The target is a GIY-YIG domain-containing protein from Candidatus Nealsonbacteria bacterium CG02_land_8_20_14_3_00_37_10, possibly a single domain of it: MTNWYNFSEDLNLVPSTEGVYLLADTYHNVAYAGRADDLRKRLSEHPDPQNSCLRRKNIEYFAFEENSNSESRETELIDKYDPECNRT

The starting design is a 90-residue minibinder: SAFGVEVELEREEPDFLVLRLSRGDEEVKVLVMNKGSSVELVAEKSPLELDEEVVEAVRRYIAREKGIRAELVSIRTAGGKTRVVLRILN

Modelled complex:
């Protein structure tokens, strides 16, 4: 997992690869964990207009990890952080 | 405590701190990031304003607790947030 990047400045640094990502608020509290087949495409689409929890939060930061086993890794991240916006 | 500002460590990670600063019944939560040549502070709008006096309390805290000496460069408030830049000395 990378350090925290800022959506306003750092999206250019994200590769177009399969992997997992974290979303965080102003204070680096992890709000969401996800996976994508294309990390750059997915992170460029946040905040997702259909996720009301993410829209309510002030999401400013992301971190990511290139990983070809992204489904398994996503489950690990959700278990570790128990992010509010992954709960339904 | 500088200017009557109390500083409590709320969270510590390898690359950032979260501090809770208080004066009386007013409080502000501050993210503190070491950016290599600078320390950056971020706070959401709060009852305690992150002004020069409150920033000085943070500056003294990081000097004492982390050995980081830094000087105030700017305080900017926009979009419901206050962002502070401290330049690391030597």
């Amino acid at each position: 997992m990378t350090n925290w990047y800022n959506f306003s400045e750092d999206l250019n640094l994200v590769p177009s690869t399969e992997g997992v990502y974290l979303l965080a608020d102003t204070y680096h509290n992890v709000a969401y964990a996800g996976r994508a087949d294309d990390l750059r495409k997915r992170l460029s689409e946040h905040p997702d207009p259909q996720n009301s929890c993410l829209r309510r939060k002030n999401i400013e930061y992301f971190a990511f990890e290139e990983n070809s086993n992204s489904e398994s890794r996503e489950t690990e991240l959700i278990d570790k952080y128990d992010p509010e916006c992954n709960r339904t | 405590s500088a200017f009557g500002v109390e500083v409590e460590l709320e969270r510590e990670e390898p690359d950032f701190l979260v501090l809770r600063l208080s004066r009386g019944d007013e409080e502000v939560k501050v993210l503190v990031m070491n950016k290599g040549s600078s320390v950056e502070l971020v706070a959401e709008k709060s009852p305690l304003e992150l002004d020069e006096e409150v920033v000085e309390a943070v500056r003294r805290y990081i000097a004492r607790e982390k050995g980081i000496r830094a000087e105030l460069v700017s305080i900017r408030t926009a979009g419901g947030k206050t962002r502070v830049v401290l330049r690391i000395l030597n």

The site on the target comprises loop residues Trp4, Asn6, Glu9, Thr26, Tyr27, His28, Asn29 and Asn58, with strand residues Glu60 and Tyr61. Every structure and binding outcome here comes from prediction and scoring, not from measurement.

Replacements are always in the binder, and each is made on the incumbent, the best design so far. The first incumbent is the starting design, whose position on the target is too uncertain to assign contacts.

## Design 1

What do Arg11Lys in strand 1 and Asp15Val in a loop do, at positions with no known contacts?

Result: The design ranks lower. Its placement stays uncertain, so contacts offer no explanation.

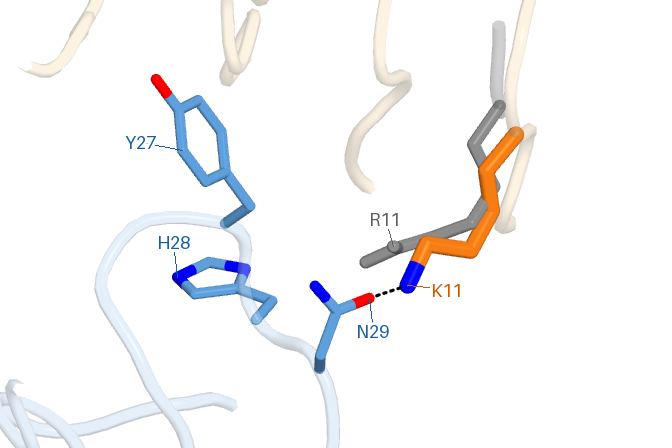
Arg11Lys near target Tyr27, His28 and Asn29, with the old side chain gray, the new one orange and target residues blue. Dashes in these pictures mark polar contacts in a single prediction; the text follows the consensus of the predictions, so the two can differ.

## Design 2

How does the binder respond to aromatic rings, with Arg11Tyr and, in strand 3, Met33Phe? Neither old residue has an assigned partner.

Result: It is predicted to bind worse. Neither ring finds a dependable place on the target.

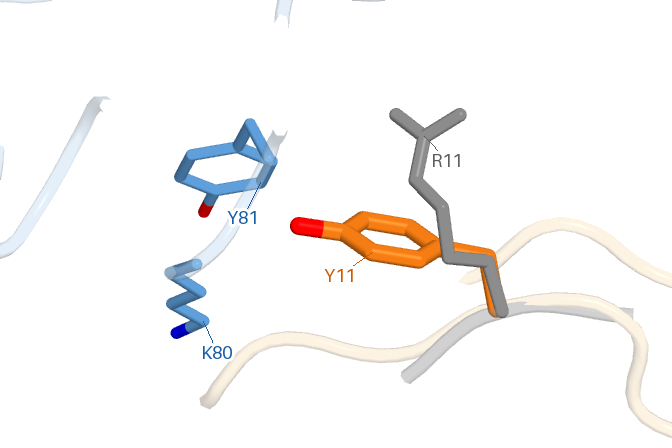
Arg11Tyr near target Lys80 and Tyr81, with the old binder laid onto the new pose.

## Design 3

What follows from Val30Ile, which adds a carbon to a strand 3 residue with no established contact?

Result: The replacement is predicted to be tolerated, ranking about level, and the incumbent stays. Ile30 grazes target Tyr27, probably too lightly to matter.

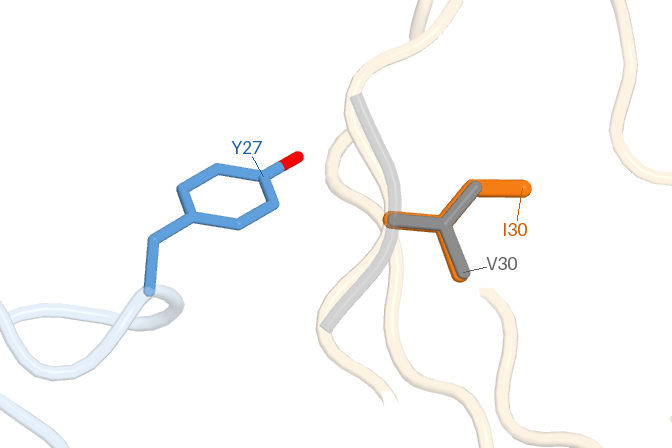
Val30Ile beside target Tyr27.

## Design 4

What happens with Asp15Glu in the loop plus Lys29Tyr and Val30Ala in strand 3, all without known partners?

Result: This combination is inferior by the score. No reliable binding mode emerges to show which replacement is responsible.

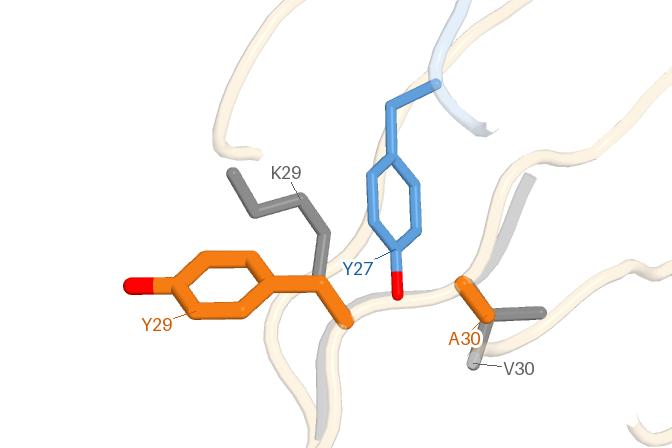
Lys29Tyr and Val30Ala near target Tyr27.

## Design 5

How do Leu31Val, Glu44Leu and Lys81Val fare, in strands 3, 4 and 6? The old residues have no assigned contacts.

Result: They are expected to reduce affinity. Trading two charges for hydrophobic groups leaves the complex unsettled, with no clear cause for the drop.

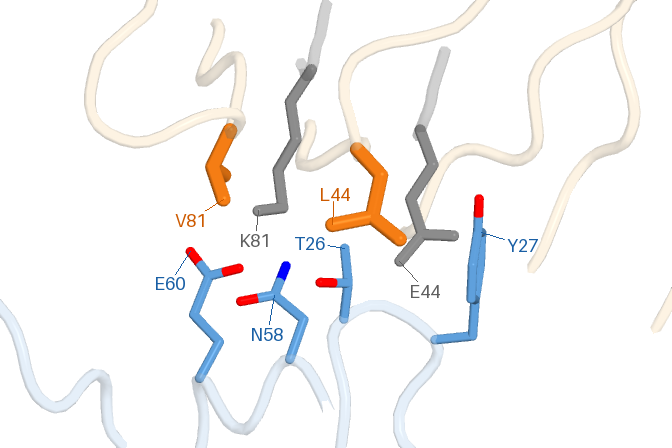
Glu44Leu and Lys81Val near target Thr26, Tyr27, Asn58 and Glu60.

## Design 6

What does Glu44Pro do alone, replacing a glutamate whose contacts are undefined?

Result: It is predicted to be damaging, and placement remains uncertain. Proline lacks a backbone NH and may disturb strand 4, though losing the glutamate side chain could also matter.

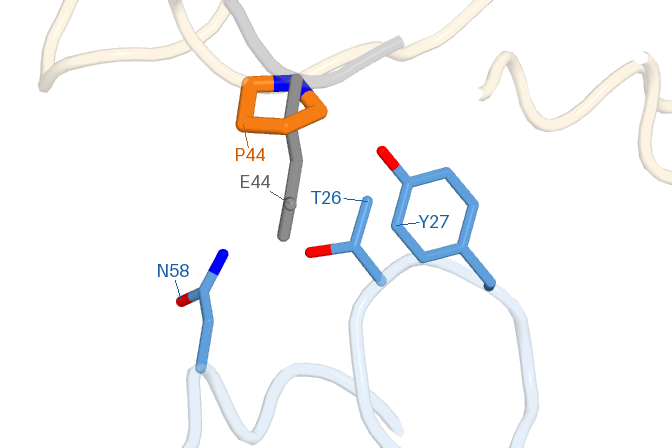
Glu44Pro near target Thr26, Tyr27 and Asn58.

## Design 7

What comes of Phe16Ser in strand 2, Glu44Leu, and Arg83Tyr in strand 6, again with no known contacts beforehand?

Result: The trio ranks below the incumbent. It has no trustworthy interface from which to read a reason.

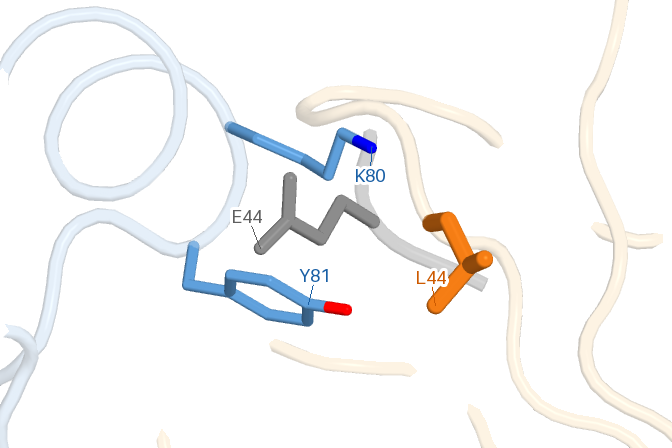
Glu44Leu near target Lys80 and Tyr81, with the old binder laid onto the new pose.

## Design 8

How does strand 3 take Leu31His and Met33Ile, where neither original has a defined partner?

Result: Worse binding is predicted. The polar ring and branched side chain arrive together, and the uncertain model cannot separate their effects.

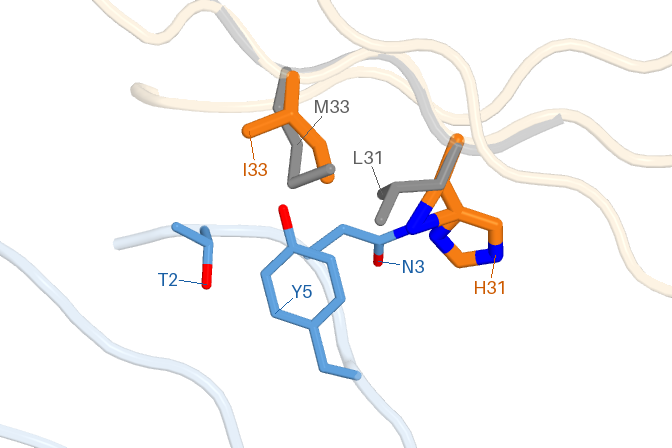
Leu31His and Met33Ile near target Thr2, Asn3 and Tyr5, with the old binder laid onto the new pose.

## Design 9

What is the effect of Arg11Asn, which makes a residue with no assigned contacts shorter and neutral?

Result: The binder ranks lower. All three designs that replace Arg11 lose ground, hinting that arginine is useful here, although their contacts cannot say why.

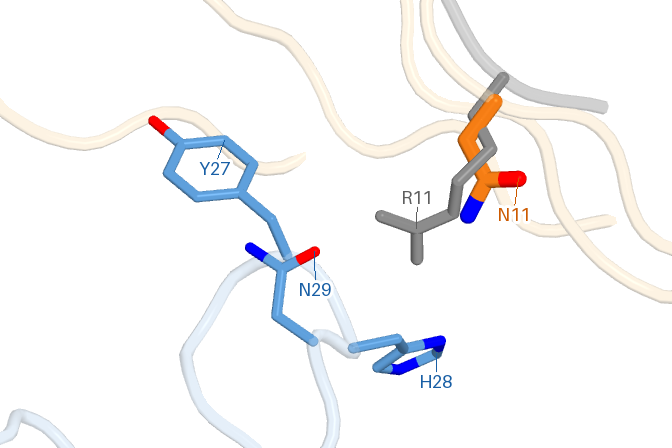
Arg11Asn near target Tyr27, His28 and Asn29.

## Design 10

What does Met33Glu do, putting an acid in place of a hydrophobic residue with no known partner?

Result: It is expected to enhance affinity, and this design becomes the incumbent. Glu33 only brushes target His28, but the binder now has a defined position, with strands 3 and 4 against target Thr26, Tyr27 and His28. A polar side chain may suit this spot better than methionine, phenylalanine or isoleucine, though so light a contact hardly explains the gain.

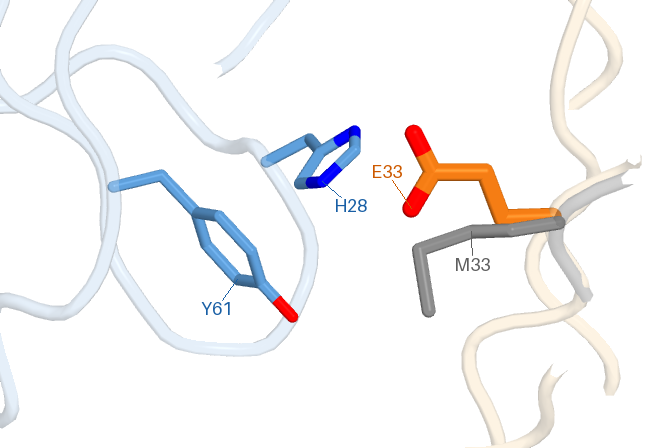
Met33Glu beside target His28 and Tyr61.

## Design 11

Binder Arg83 forms a salt bridge with target Glu60. How does Arg83Thr compare?

Result: The ranking is essentially unchanged, and the incumbent stays. Thr83 makes no lasting contact, and binder Lys81 loses its hydrogen bond to target Asn58. These interactions apparently contribute little, perhaps because water competes for such polar groups.

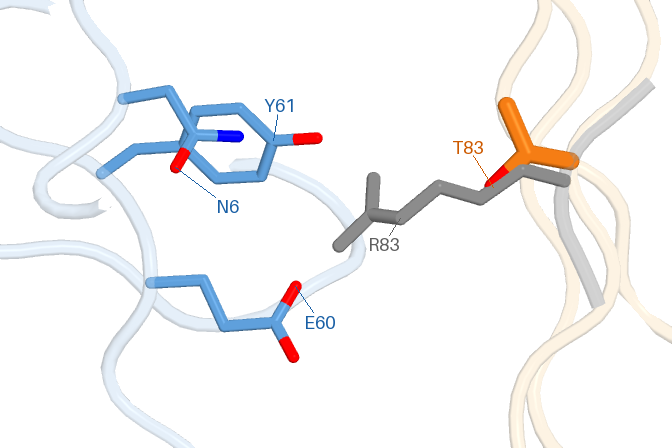
Arg83Thr near target Asn6, Glu60 and Tyr61.

## Design 12

What do Leu31Ser, Glu44Ile and Lys81Arg do together? Leu31 rests against target Tyr27 and His28. Glu44 hydrogen-bonds to target Thr26 and Asn58, lies against Thr26 and Tyr27, and makes a backbone hydrogen bond to Tyr27. Lys81 hydrogen-bonds to target Asn58 and forms a salt bridge with Glu60.

Result: The set is predicted to be damaging, and the defined pose is lost. Isoleucine cannot supply glutamate's side-chain hydrogen bonds, a plausible cause, but the other replacements may contribute.

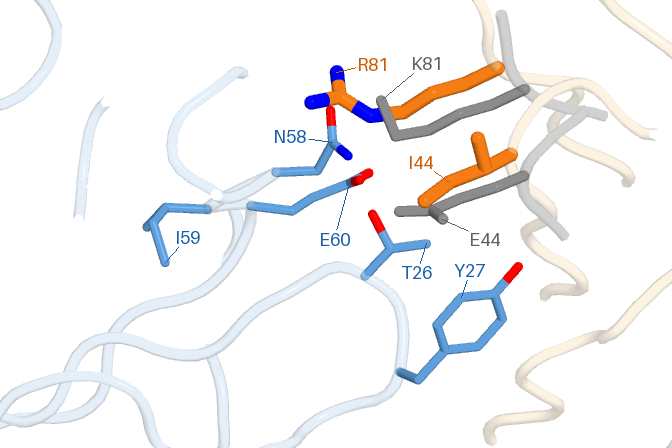
Glu44Ile and Lys81Arg near target Thr26, Tyr27, Asn58, Ile59 and Glu60.

## Design 13

How do Phe16Leu, Val18Gly and Lys81Arg fare? In strand 2, Phe16 leans on target His28 and Val18 skims Tyr27, while Lys81 engages target Asn58 and Glu60.

Result: The design is inferior by the score and no longer docks reliably. Smaller side chains may leave the target loop less covered, and glycine may loosen the strand. Arg81 cannot be ruled out either.

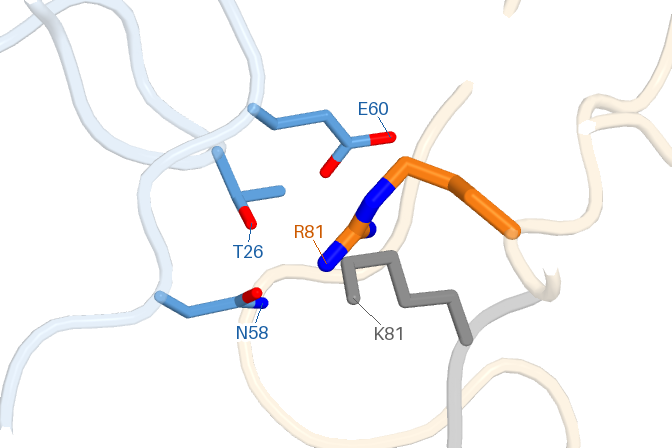
Lys81Arg near target Thr26, Asn58 and Glu60, with the variant laid onto the earlier design's pose.

## Design 14

Binder Lys29 lies against target Tyr27 and shares a backbone hydrogen bond with it. What does Lys29Phe do?

Result: Predicted binding worsens, and the binder's position becomes uncertain. A rigid ring, like tyrosine earlier, may fit beside Tyr27 less easily than lysine's slender, flexible chain.

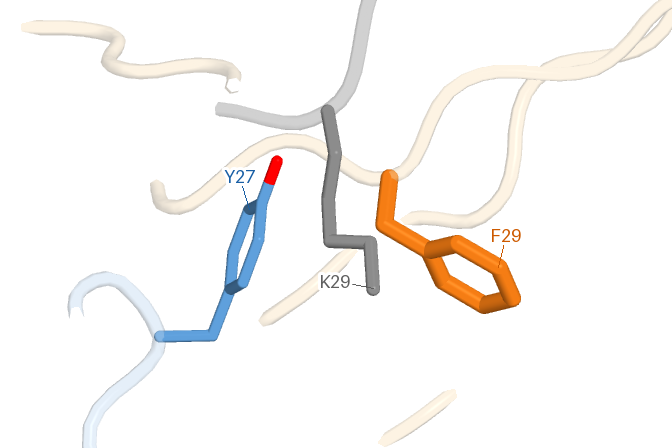
Lys29Phe beside target Tyr27.

## Design 15

What follows from Asp15Asn and Lys81Ile? Asp15 has only a faint contact with target Asn3, and Lys81 has its hydrogen bond to target Asn58 and salt bridge with Glu60.

Result: The pair ranks higher and is carried into the new incumbent. Asn15 hydrogen-bonds to target Asn3, and binder Glu33 gains a hydrogen bond to target His28. Ile81 only brushes target Thr26 and Asn58. The new bonds may outweigh those lysine gives up, but neither replacement can be credited alone.

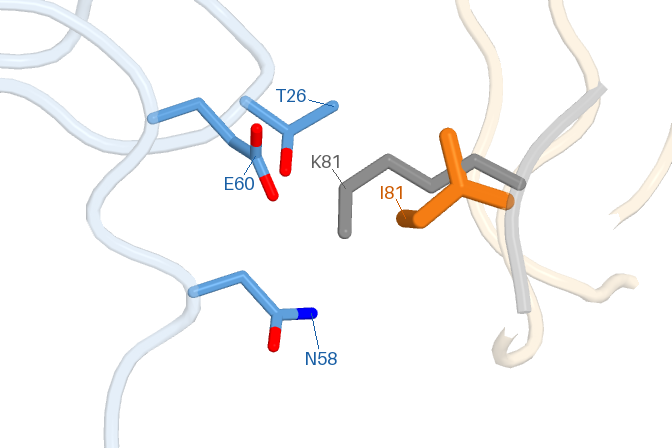
Lys81Ile near target Thr26, Asn58 and Glu60.

## Design 16

How do Lys29Arg, Ile81Thr and Arg83Glu compare? Lys29 sits against target Tyr27 with its backbone hydrogen bond, Ile81 grazes Thr26 and Asn58, and Arg83 pairs with target Glu60.

Result: Together they are expected to reduce affinity, and the pose becomes unreliable. Glu83 could repel target Glu60, which neutral threonine would not, and the broader tip of Arg29 may crowd Tyr27. The individual effects remain unknown.

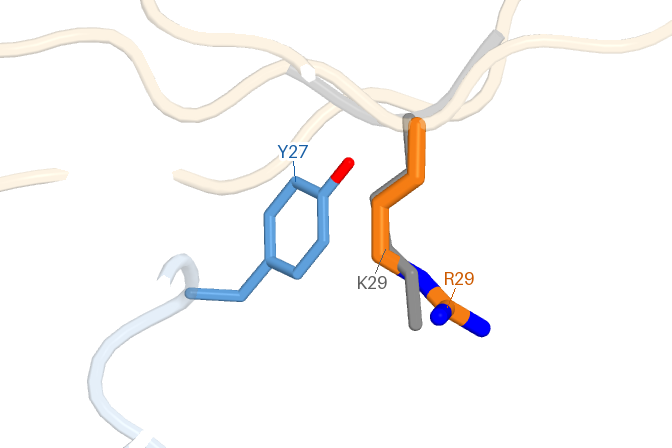
Lys29Arg beside target Tyr27.

## Design 17

What happens with Asn15Asp, Leu31Ala and Glu53Ala? Asn15 hydrogen-bonds to target Asn3, and Leu31 contacts target Tyr27, His28 and Tyr61. Glu53, in helix 1, has no persistent target contact.

Result: This design is far superior by the score and becomes the incumbent. Ala31 nestles against target Thr26 and Tyr27, while Asp15 and Ala53 make no lasting contacts. Binder Arg11 now lies against target His28, Glu13 hydrogen-bonds to His28, and Phe16 reaches Tyr27. Glu33 loses its hydrogen bond to His28, and Glu44 its bond to Asn58.

Alanine may let the target loop settle more closely against the sheet. It is never tested alone, however, and small, polar Ser31 belongs to a lower-ranking design, so size may not be the whole story.

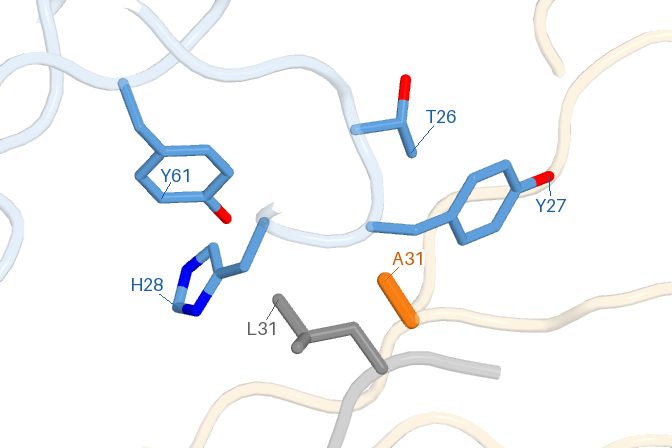
Leu31Ala among target Thr26, Tyr27, His28 and Tyr61.

## Design 18

What do the larger side chains of Phe16Tyr, Val30Ile and Ala43Trp do? Phe16 rests on target Tyr27 and His28, while Val30 and strand 4's Ala43 only skim Tyr27.

Result: The binder is predicted to bind worse. Tyr16 keeps the ring contacts and adds a hydrogen bond to the backbone of target Thr26, while Ile30 and Trp43 still just graze Tyr27. The contacts do not explain the decline. Since Val30Ile is tolerated in the starting design, suspicion falls more on the other two.

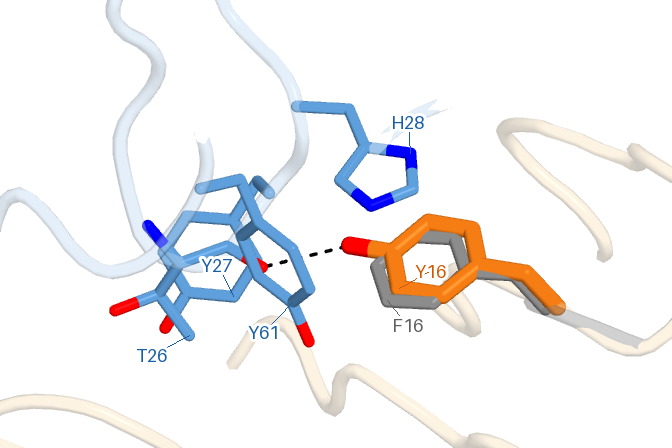
Phe16Tyr among target Thr26, Tyr27, His28 and Tyr61.

## Design 19

What comes of shortening two glutamates, with Glu33Asp and Glu44Ser? Glu33 hydrogen-bonds to target Tyr61. Glu44 hydrogen-bonds to target Thr26, lies against Thr26 and Tyr27, and makes its backbone hydrogen bond to Tyr27.

Result: The design ranks far lower, even though binder Glu40 no longer sits near the like charge of target Glu9. Asp33 still reaches Tyr61, but Ser44 keeps only the backbone bond. The lost packing and Thr26 hydrogen bond are the likeliest cause, though the replacements are not separated.

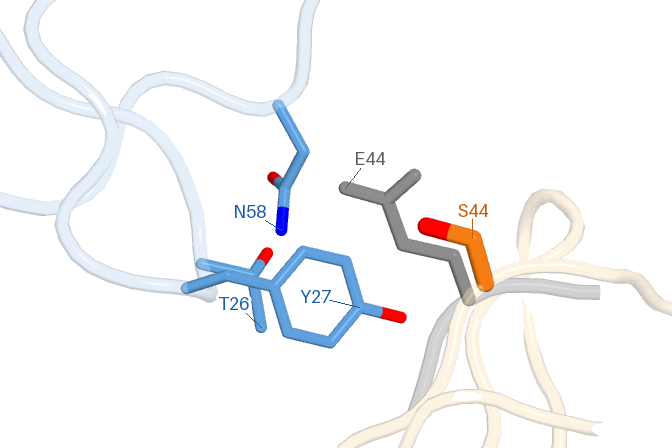
Glu44Ser near target Thr26, Tyr27 and Asn58.

## What does this target want from a binder?

Design 17 is the overall best, ranking far above the start with a confidently predicted interface. It carries Leu31Ala, Met33Glu, Glu53Ala and Lys81Ile, with position 15 back to aspartate: SAFGVEVELEREEPDFLVLRLSRGDEEVKVAVENKGSSVELVAEKSPLELDEAVVEAVRRYIAREKGIRAELVSIRTAGGITRVVLRILN

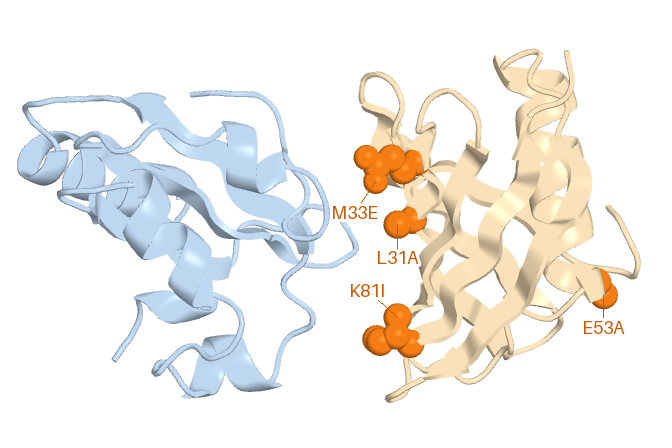
The final complex, with the target pale blue, the binder pale orange and side chains that differ from the start as orange spheres.

The predictions favor a sheet that cradles the target loop from Thr26 to Asn29. Binder Lys29 and Glu44 make backbone hydrogen bonds to target Tyr27, while Phe16, Val18, Ala31 and Val42 supply nonpolar packing around the loop. Position 44 appears to need both length and a polar tip to engage Thr26, as every design replacing its glutamate ranks lower. Flexible lysine is favored at 29, and a small nonpolar residue, less certainly, at 31.

Around that core, the predictions favor polar partners. Binder Arg11 lies against target His28 and hydrogen-bonds to Asn29 and the Tyr27 backbone. Glu13 bonds to His28, and Glu33, the only gain shown by a single replacement, bonds to Tyr61. At the edges, Ile81 rests on target Asn58, Lys35 pairs with Glu9, and Arg83 pairs with Glu60, though that last salt bridge appears dispensable when tested.

The predictions argue against replacing Arg11 or Glu44, putting a ring at 29, or thinning the packing in strand 2. Added bulk at 16 and 43 and an acid at 83 are also suspect, though each is tested only alongside other replacements.